Shaping a minibinder for a Halomonas phage tail assembly protein

The target is a phage tail assembly protein from Halomonas, or possibly one domain of it: MTAKTEANAVEQVTQAATQPATAPGVPTKNVELDTPIKRGKTDITEINVRKPLSGALRGVALVDLLNMDTRSLQKVLPRITEPALTEADCRELDPADLLQLGTAVSNFLLGKRAEG

The starting design is a 93-residue minibinder: SESAAMESVRAIAENPAAYSATEIVRALAAFRATRDSESLSKLPKEGIRYLLKLYDRLERDRSKVPKRHRESVEVARNIVRIIAAARAAEDDD

Co-folded model of the target and the binder:
């Protein structure tokens, strides 16, 4: 690479690492969980949900997501969450947290802005 | 189970003053988690009425609903209101 700059590269990597799921132009919604998900020695206490693009919706009916259908959410959430949830994580979610996550998805599909 | 979740909703709807806003949020969420879109749309009208009574109570007591749940309660309530309106239109015509 012609540009040098270990300092430049570090700054760009750091910036990318701090914003990979929230790149400009990709709406996200932060969801605070009632019941943290255990991950090794730390707990996941909040999840960022990205606006689902057409690829994330494969195999799932839009109307089911708009109605917060549990099976449909369990398929889509792993594709659009940071940290990424597994389908098993989704099946074990506190119902109130599942509804919070489903609301974020539904609002994105309706074109509503993600607000805290 | 689906039956247990509906029994909880019914019990709260019959005496909502005995339950906190948080308890109502959790009962409604547990109920919704046991239903898919189709089974929700086919609920007996009495069950829909219980759900709306509890959602309406949460809207009146919005300040007592934990902040992180207020939007999901609103969205879930709107889904049930649409189902109720569709059912009312069928009966009137």
């Amino acid at each position: 690479m012609t540009a040098k700059t270990e300092a430049n590269a570090v700054e760009q990597v750091t910036q990318a690492a701090t914003q990979p799921a929230t790149a400009p132009g990709v709406p996200t919604k932060n969801v605070e969980l009632d019941t943290p998900i255990k991950r090794g020695k730390t707990d996941i206490t909040e999840i960022n949900v990205r606006k689902p693009l057409s690829g994330a919706l494969r195999g799932v009916a839009l109307v089911d997501l708009l109605n917060m259908d549990t099976r449909s959410l369990q398929k889509v959430l792993p594709r659009i969450t940071e940290p990424a949830l597994t389908e098993a994580d989704c099946r074990e979610l506190d119902p109130a947290d599942l509804l919070q996550l489903g609301t974020a998805v539904s609002n994105f599909l309706l074109g509503k802005r993600a607000e805290g | 189970s689906e039956s247990a979740a509906m029994e909880s909703v019914r019990a709260i709807a019959e005496n909502p003053a005995a339950y906190s806003a948080t308890e109502i949020v959790r009962a409604l969420a547990a109920f919704r988690a046991t239903r898919d879109s189709e089974s929700l749309s086919k609920l007996p009208k009495e069950g829909i009425r219980y759900l709306l009574k509890l959602y309406d109570r949460l809207e009146r007591d919005r300040s007592k609903v934990p902040k992180r749940h207020r939007e999901s309660v609103e969205v879930a309530r709107n889904i049930v209101r649409i189902i109720a309106a569709a059912r009312a239109a069928e009966d009137d015509d």

The target site includes a nonpolar patch formed by Pro95, Ala96, Leu99 and Met68. Around it lie acidic Glu32, Asp34, Asp69 and Asp94, and polar Asn67, Thr70, Gln100, Thr103 and Asn107. The binder meets this surface mainly through its second and fifth helices.

Every structure and binding outcome here is computed, not measured. Each candidate is compared with the parent sequence, the best design up to that point.

Does predicted binding rise after changing alanine 29 to glycine and aspartate 36 to glutamate? No, it falls sharply. Ala29, in the binder's second helix, rests against the target's Pro95, Ala96 and Leu99, while binder Asp36 sits near the like-charged target Asp69. The candidate has no reliable bound arrangement. Glycine removes a methyl group and loosens helices, and glutamate retains the negative charge, but their effects cannot be separated.

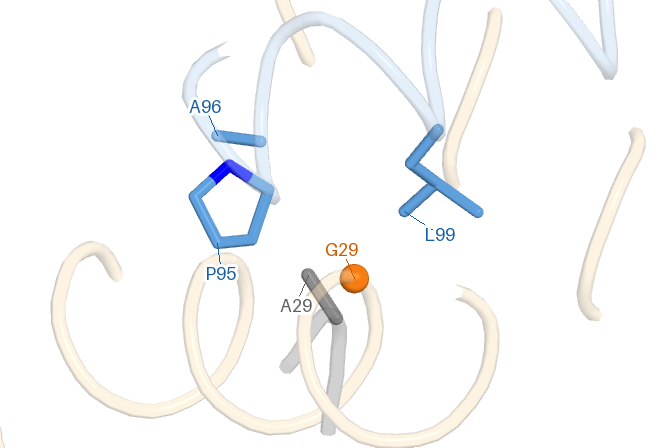
Alanine 29 to glycine, with the old side chain gray, the new residue orange and target Pro95, Ala96 and Leu99 blue. The close-ups each come from a single predicted structure, whose polar contacts are dashed; the text counts only contacts that most of the models share.

Is aspartate 36 to threonine a gain, a loss or a wash? It is a predicted gain. This binder loop position no longer holds a negative charge beside target Asp69, and the threonine only grazes that residue. The benefit probably comes from relieving repulsion. This candidate becomes the parent sequence.

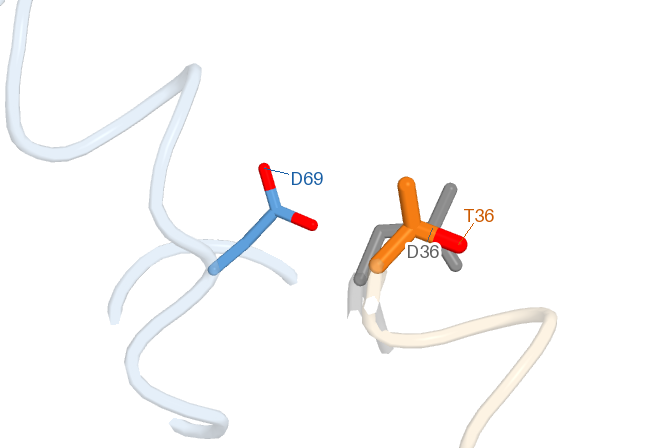
Aspartate 36 to threonine, beside target Asp69.

What happens when the binder carries arginine 26 to tyrosine and alanine 30 to valine? Modelled binding deteriorates greatly. Arg26, in the binder's second helix, forms salt bridges with target Asp34 and Asp94, whereas tyrosine merely brushes Asp94. Binder Val30 fits more closely against target Pro95, but binder Ala29 loses target Leu99. The missing charge pairs are a plausible cause, though neither substitution is isolated.

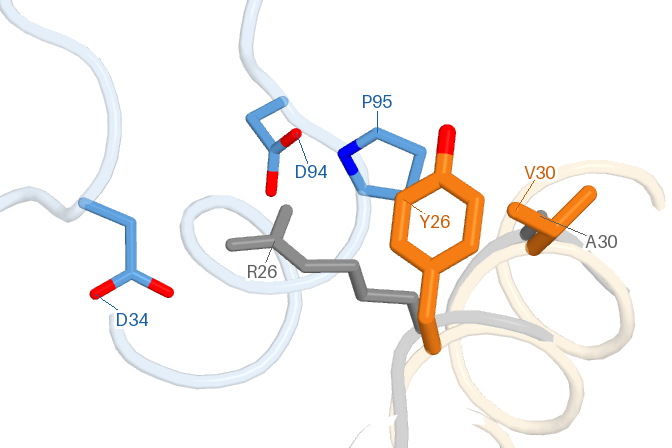
Arginine 26 to tyrosine and alanine 30 to valine, with target Asp34, Asp94 and Pro95.

Would you call arginine 68 to phenylalanine a gain, a loss or neutral? It is a large predicted loss. Arg68, in the binder's fifth helix, lies against target Glu32 and Gln100 and pairs its charge with Glu32 and Asp34. With phenylalanine, no dependable complex emerges, perhaps because a nonpolar ring offers these acids neither charge nor hydrogen bonds.

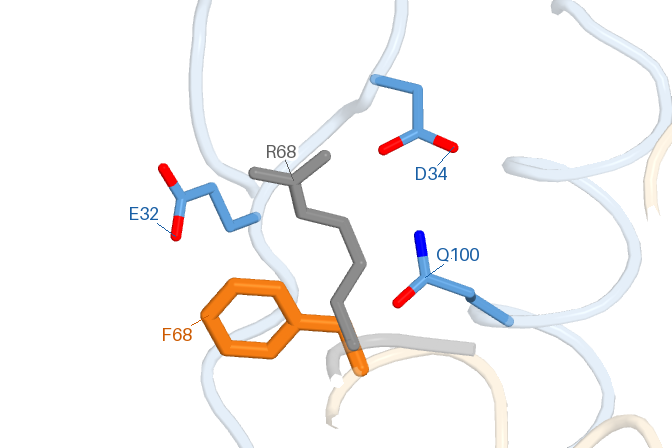
Arginine 68 to phenylalanine, with target Glu32, Asp34 and Gln100.

Is a candidate with arginine 26 to glutamine and glutamate 71 to alanine predicted to bind more strongly? No, it appears to bind far more weakly. Glutamine trades the salt bridges for faint contact with target Asp34, Asp94 and Ala96. In the fifth helix, alanine gives up a hydrogen bond to target Asn107 and most of the contact with target Thr103. This pair alone cannot show which loss matters.

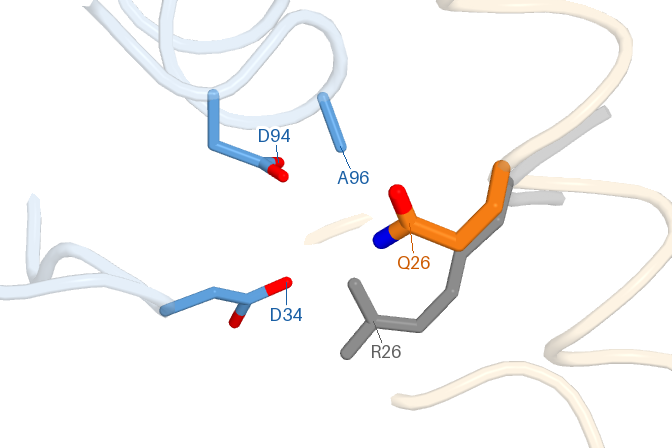
Arginine 26 to glutamine, with target Asp34, Asp94 and Ala96.

With arginine 68 to histidine, does the binder hold on as well as before? No, it is predicted to hold on less well. Histidine hydrogen-bonds to target Asp34 but loses the salt bridges. Elsewhere, binder Glu71 pairs with target Lys29, and binder Ser72 meets target Gln100 and Thr103. Keeping a polar link may explain why histidine costs less than phenylalanine.

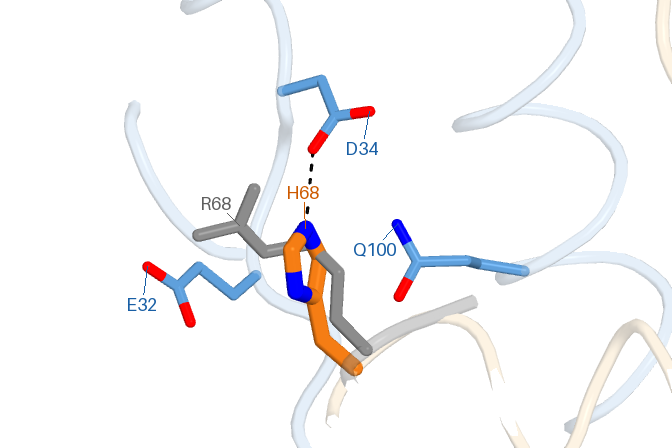
Arginine 68 to histidine, with target Glu32, Asp34 and Gln100.

Does computed binding rise after alanine 29 to glutamate? No, it drops steeply. The candidate cannot be placed on the target with any certainty. Since the alanine faces nonpolar target Pro95, Ala96 and Leu99, a likely reason is the cost of burying a charge without a partner.

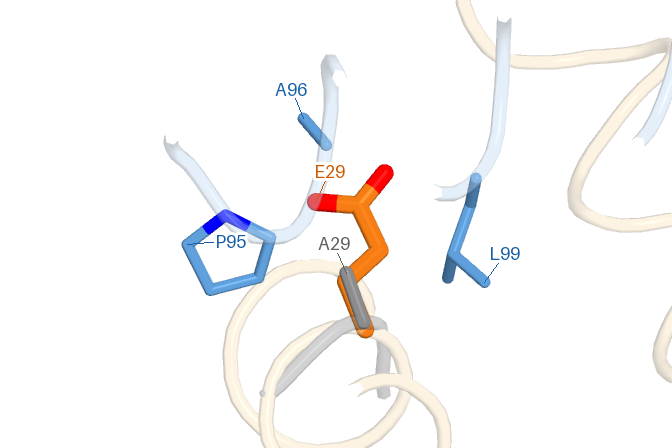
Alanine 29 to glutamate, with target Pro95, Ala96 and Leu99.

How about histidine 69 to arginine with alanine 76 to leucine: gain, loss or wash? The prediction is a heavy loss. His69, in the binder's fifth helix, hydrogen-bonds to target Asp34 and nestles against Ala96 and Gln100. Arginine forms salt bridges with target Asp34 and Asp97, while leucine, further along that helix, reaches target Leu99. These contacts look favorable and do not explain the result.

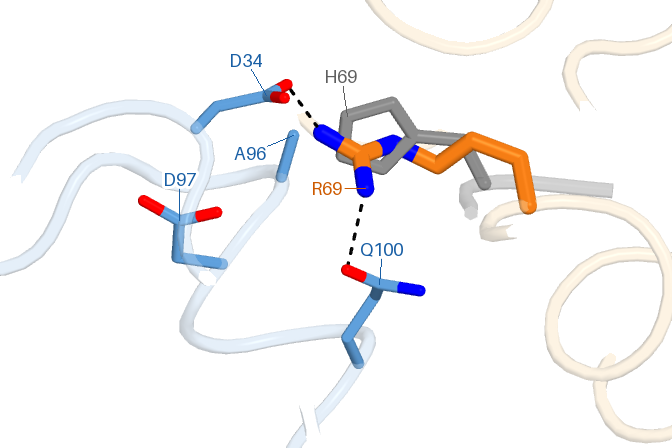
Histidine 69 to arginine, with target Asp34, Ala96, Asp97 and Gln100.

What does alanine 29 to valine do to binding? It is expected to weaken it severely. The alanine's fit against target Pro95, Ala96 and Leu99 gives way to an uncertain placement of the whole binder. Valine is nonpolar too, but it branches right beside the backbone, which may suit neither this spot nor the helix.

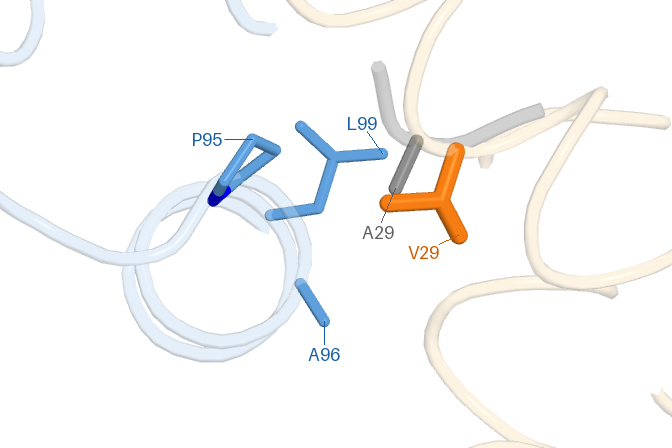
Alanine 29 to valine, with target Pro95, Ala96 and Leu99.

Would you label glutamate 71 to alanine, on its own, a gain, a loss or neutral? It is predicted to be neutral, so the parent sequence stays. The hydrogen bond to target Asn107 disappears and contact with target Thr103 fades, apparently at little cost. This points to the replacement of binder Arg26 as the damaging half of the earlier glutamine and alanine pair.

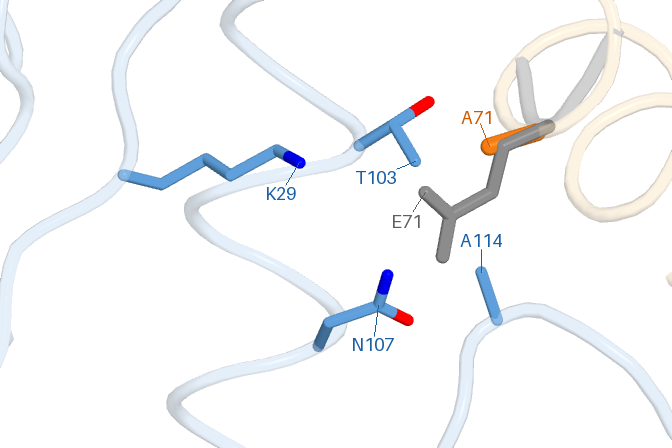
Glutamate 71 to alanine, with target Lys29, Thr103 and Asn107.

Is the binder predicted to bind more strongly with histidine 69 to valine and serine 72 to glutamine? No, it appears much weaker, and no trustworthy complex results. Valine cannot reproduce the histidine's hydrogen bond to target Asp34, and glutamine may be too long for the serine's place beside target Leu99. Either could be responsible.

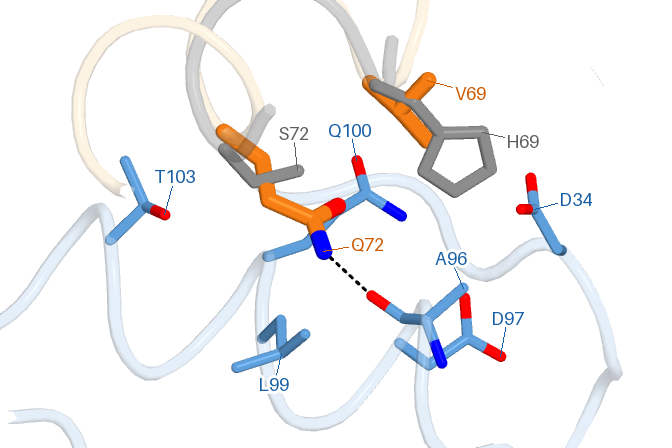
Histidine 69 to valine and serine 72 to glutamine, with target Asp34, Ala96, Leu99 and Gln100.

After alanine 29 to methionine and arginine 32 to glutamine, does the binder keep its grip? Yes, its modelled hold is about the same, and the parent sequence is retained. Methionine covers the same three target residues as alanine. Glutamine, a helical turn away, keeps the arginine's contact with target Leu99 and its hydrogen bond to the Asn67 backbone, while binder Arg35 gains hydrogen bonds to target Thr70. In this pairing, at least, position 29 accepts a longer, flexible side chain, so size alone seems not to explain valine's result.

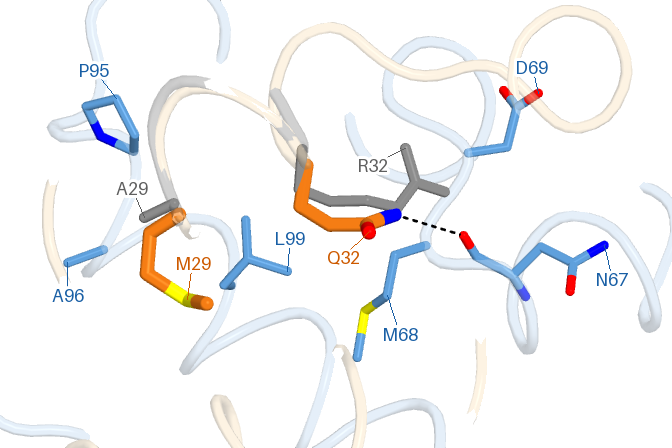
Arginine 32 to glutamine and alanine 29 to methionine, with target Asn67, Met68, Pro95, Ala96 and Leu99.

Does predicted binding go up with serine 72 to glutamate? No, it plunges. Serine lies against target Leu99, and with glutamate the binder finds no convincing position. A larger, charged group is probably hard to accommodate at the edge of the nonpolar patch.

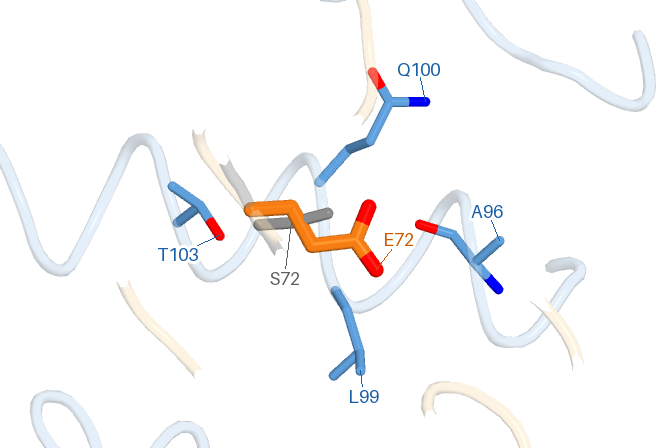
Serine 72 to glutamate, with target Ala96, Leu99, Gln100 and Thr103.

Do alanine 33 to valine and glutamate 71 to valine add up to a gain, a loss or a wash? They give a large computed loss. Binder Val33, in the second helix, keeps a backbone hydrogen bond to target Thr70 and contact with Pro95, and adds Leu98. Binder Val71 stays against target Thr103 but loses Asn107. Since alanine sheds that same bond harmlessly, the contacts leave the drop unexplained.

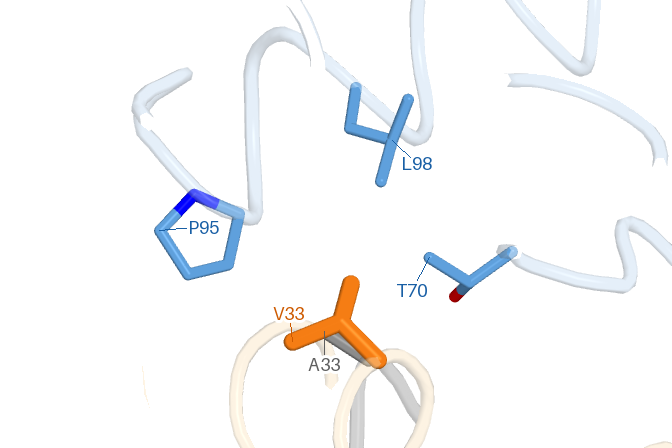
Alanine 33 to valine, with target Thr70, Pro95 and Leu98.

What happens when the binder carries glutamate 71 to aspartate and alanine 76 to leucine? Predicted binding improves. Where alanine hardly reaches target Met68, leucine settles against target Leu99. The shorter aspartate only skims target Thr103, Asn107 and Arg113, and binder Ser72 now hydrogen-bonds to target Thr103 and the Leu99 backbone. Fuller coverage of the nonpolar patch may help, but leucine cannot take sole credit, as it also appears in the much weaker candidate with Arg69. Both substitutions join the parent sequence.

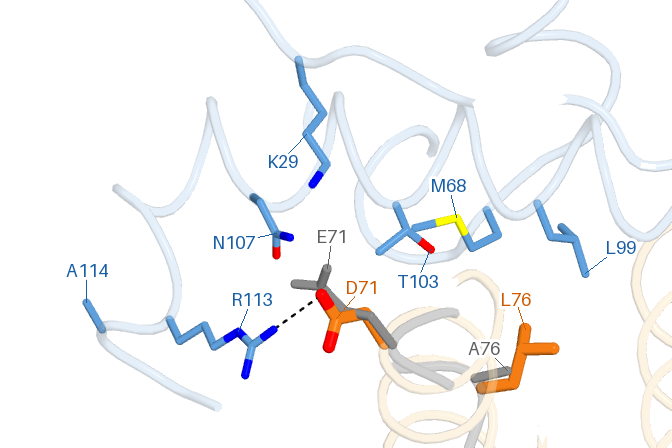
Glutamate 71 to aspartate and alanine 76 to leucine, with target Met68, Leu99, Thr103, Asn107 and Arg113.

Does leucine 40 to arginine count as a gain, a loss or neutral? It is a major predicted loss. Leu40, in the binder's third helix, has no lasting contact with the target, and arginine scarcely reaches target Asn67 and Asp69. The interface offers little explanation, so the leucine may instead support the binder's own fold.

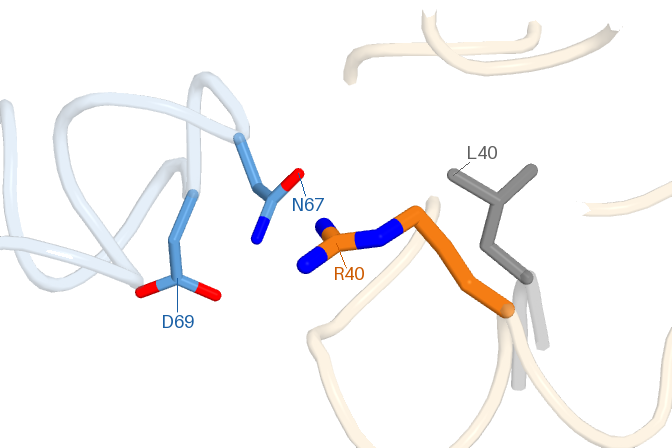
Leucine 40 to arginine, with target Asn67 and Asp69.

Is binding expected to strengthen with arginine 26 to lysine and arginine 32 to phenylalanine? No, it appears to weaken greatly. Lysine preserves the salt bridges to target Asp34 and Asp94. Phenylalanine stays on target Leu99 but cannot hydrogen-bond to the Asn67 backbone, and binder Ser72 loses both its hydrogen bonds. A positive charge at position 26 is evidently not enough, though the blame cannot be divided.

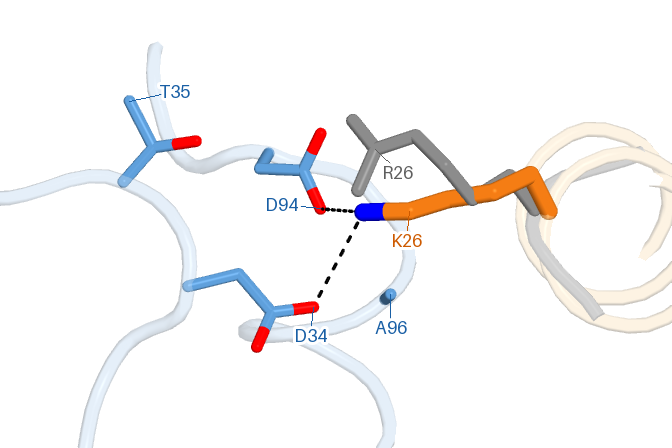
Arginine 26 to lysine, with target Asp34, Thr35, Asp94 and Ala96.

With serine 37 to arginine and leucine 76 to lysine, does the binder hold on as well as before? No, its computed hold is far poorer, with no well-defined complex. Ser37, in the binder's third helix, hydrogen-bonds to target Asp69, and binder Leu76 covers target Leu99. Arginine may crowd the first spot, and lysine may bring an unwelcome charge to the second.

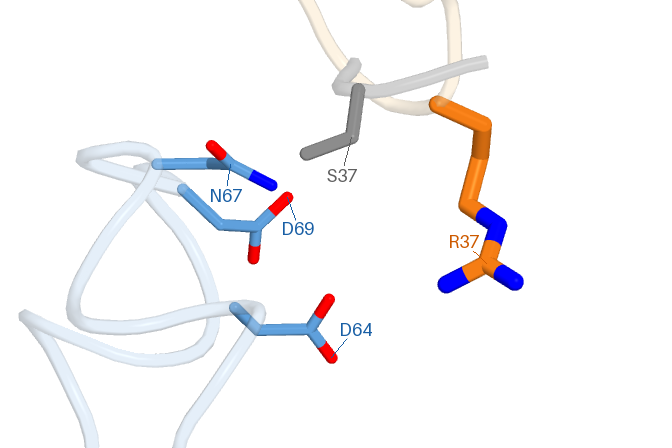
Serine 37 to arginine, laid onto the parent sequence's bound position, with target Asp64, Asn67 and Asp69.

Does modelled binding rise after arginine 26 to isoleucine and arginine 32 to tryptophan? No, it falls. Isoleucine abandons both salt bridges, and tryptophan keeps target Leu99 but loses Asn67 and Met68. New hydrogen bonds between binder Arg35 and target Thr70 may be why the decline is milder than in the other candidates lacking Arg26.

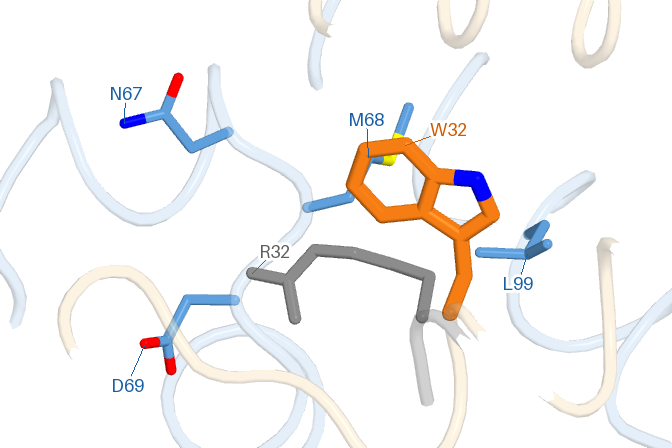
Arginine 32 to tryptophan, with target Asn67, Met68, Asp69 and Leu99.

The best design overall carries aspartate 36 to threonine, glutamate 71 to aspartate and alanine 76 to leucine. It is predicted to bind far better than the starting design, with a confidently modelled interface.

Its sequence is: SESAAMESVRAIAENPAAYSATEIVRALAAFRATRTSESLSKLPKEGIRYLLKLYDRLERDRSKVPKRHRDSVEVLRNIVRIIAAARAAEDDD

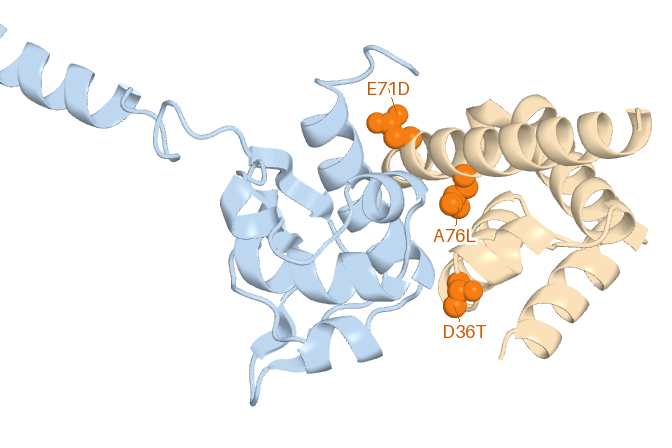
The whole final complex, with the target pale blue, the binder pale orange and the side chains that differ from the start as orange spheres.

The predictions favor a binder that covers this target's nonpolar patch and complements the acids around it. On the binder, that means arginine at positions 26 and 68, facing target Asp94, Asp34 and Glu32, with His69 hydrogen-bonding to Asp34. Over the patch, they favor alanine at 29, or methionine when paired with Gln32, and leucine at 76 alongside Asp71, with Ala33, Val75 and Ile79 completing the contact. Position 32 seems best served by a hydrogen-bond donor, positions 37 and 72 by small polar serines, and position 36 by an uncharged residue near target Asp69.

The predictions argue against removing the arginines at binder positions 26 and 68, placing glutamate at 29 or 72, putting valine at 29, or replacing Leu40 with arginine. Extra contacts alone do not ensure better predicted binding.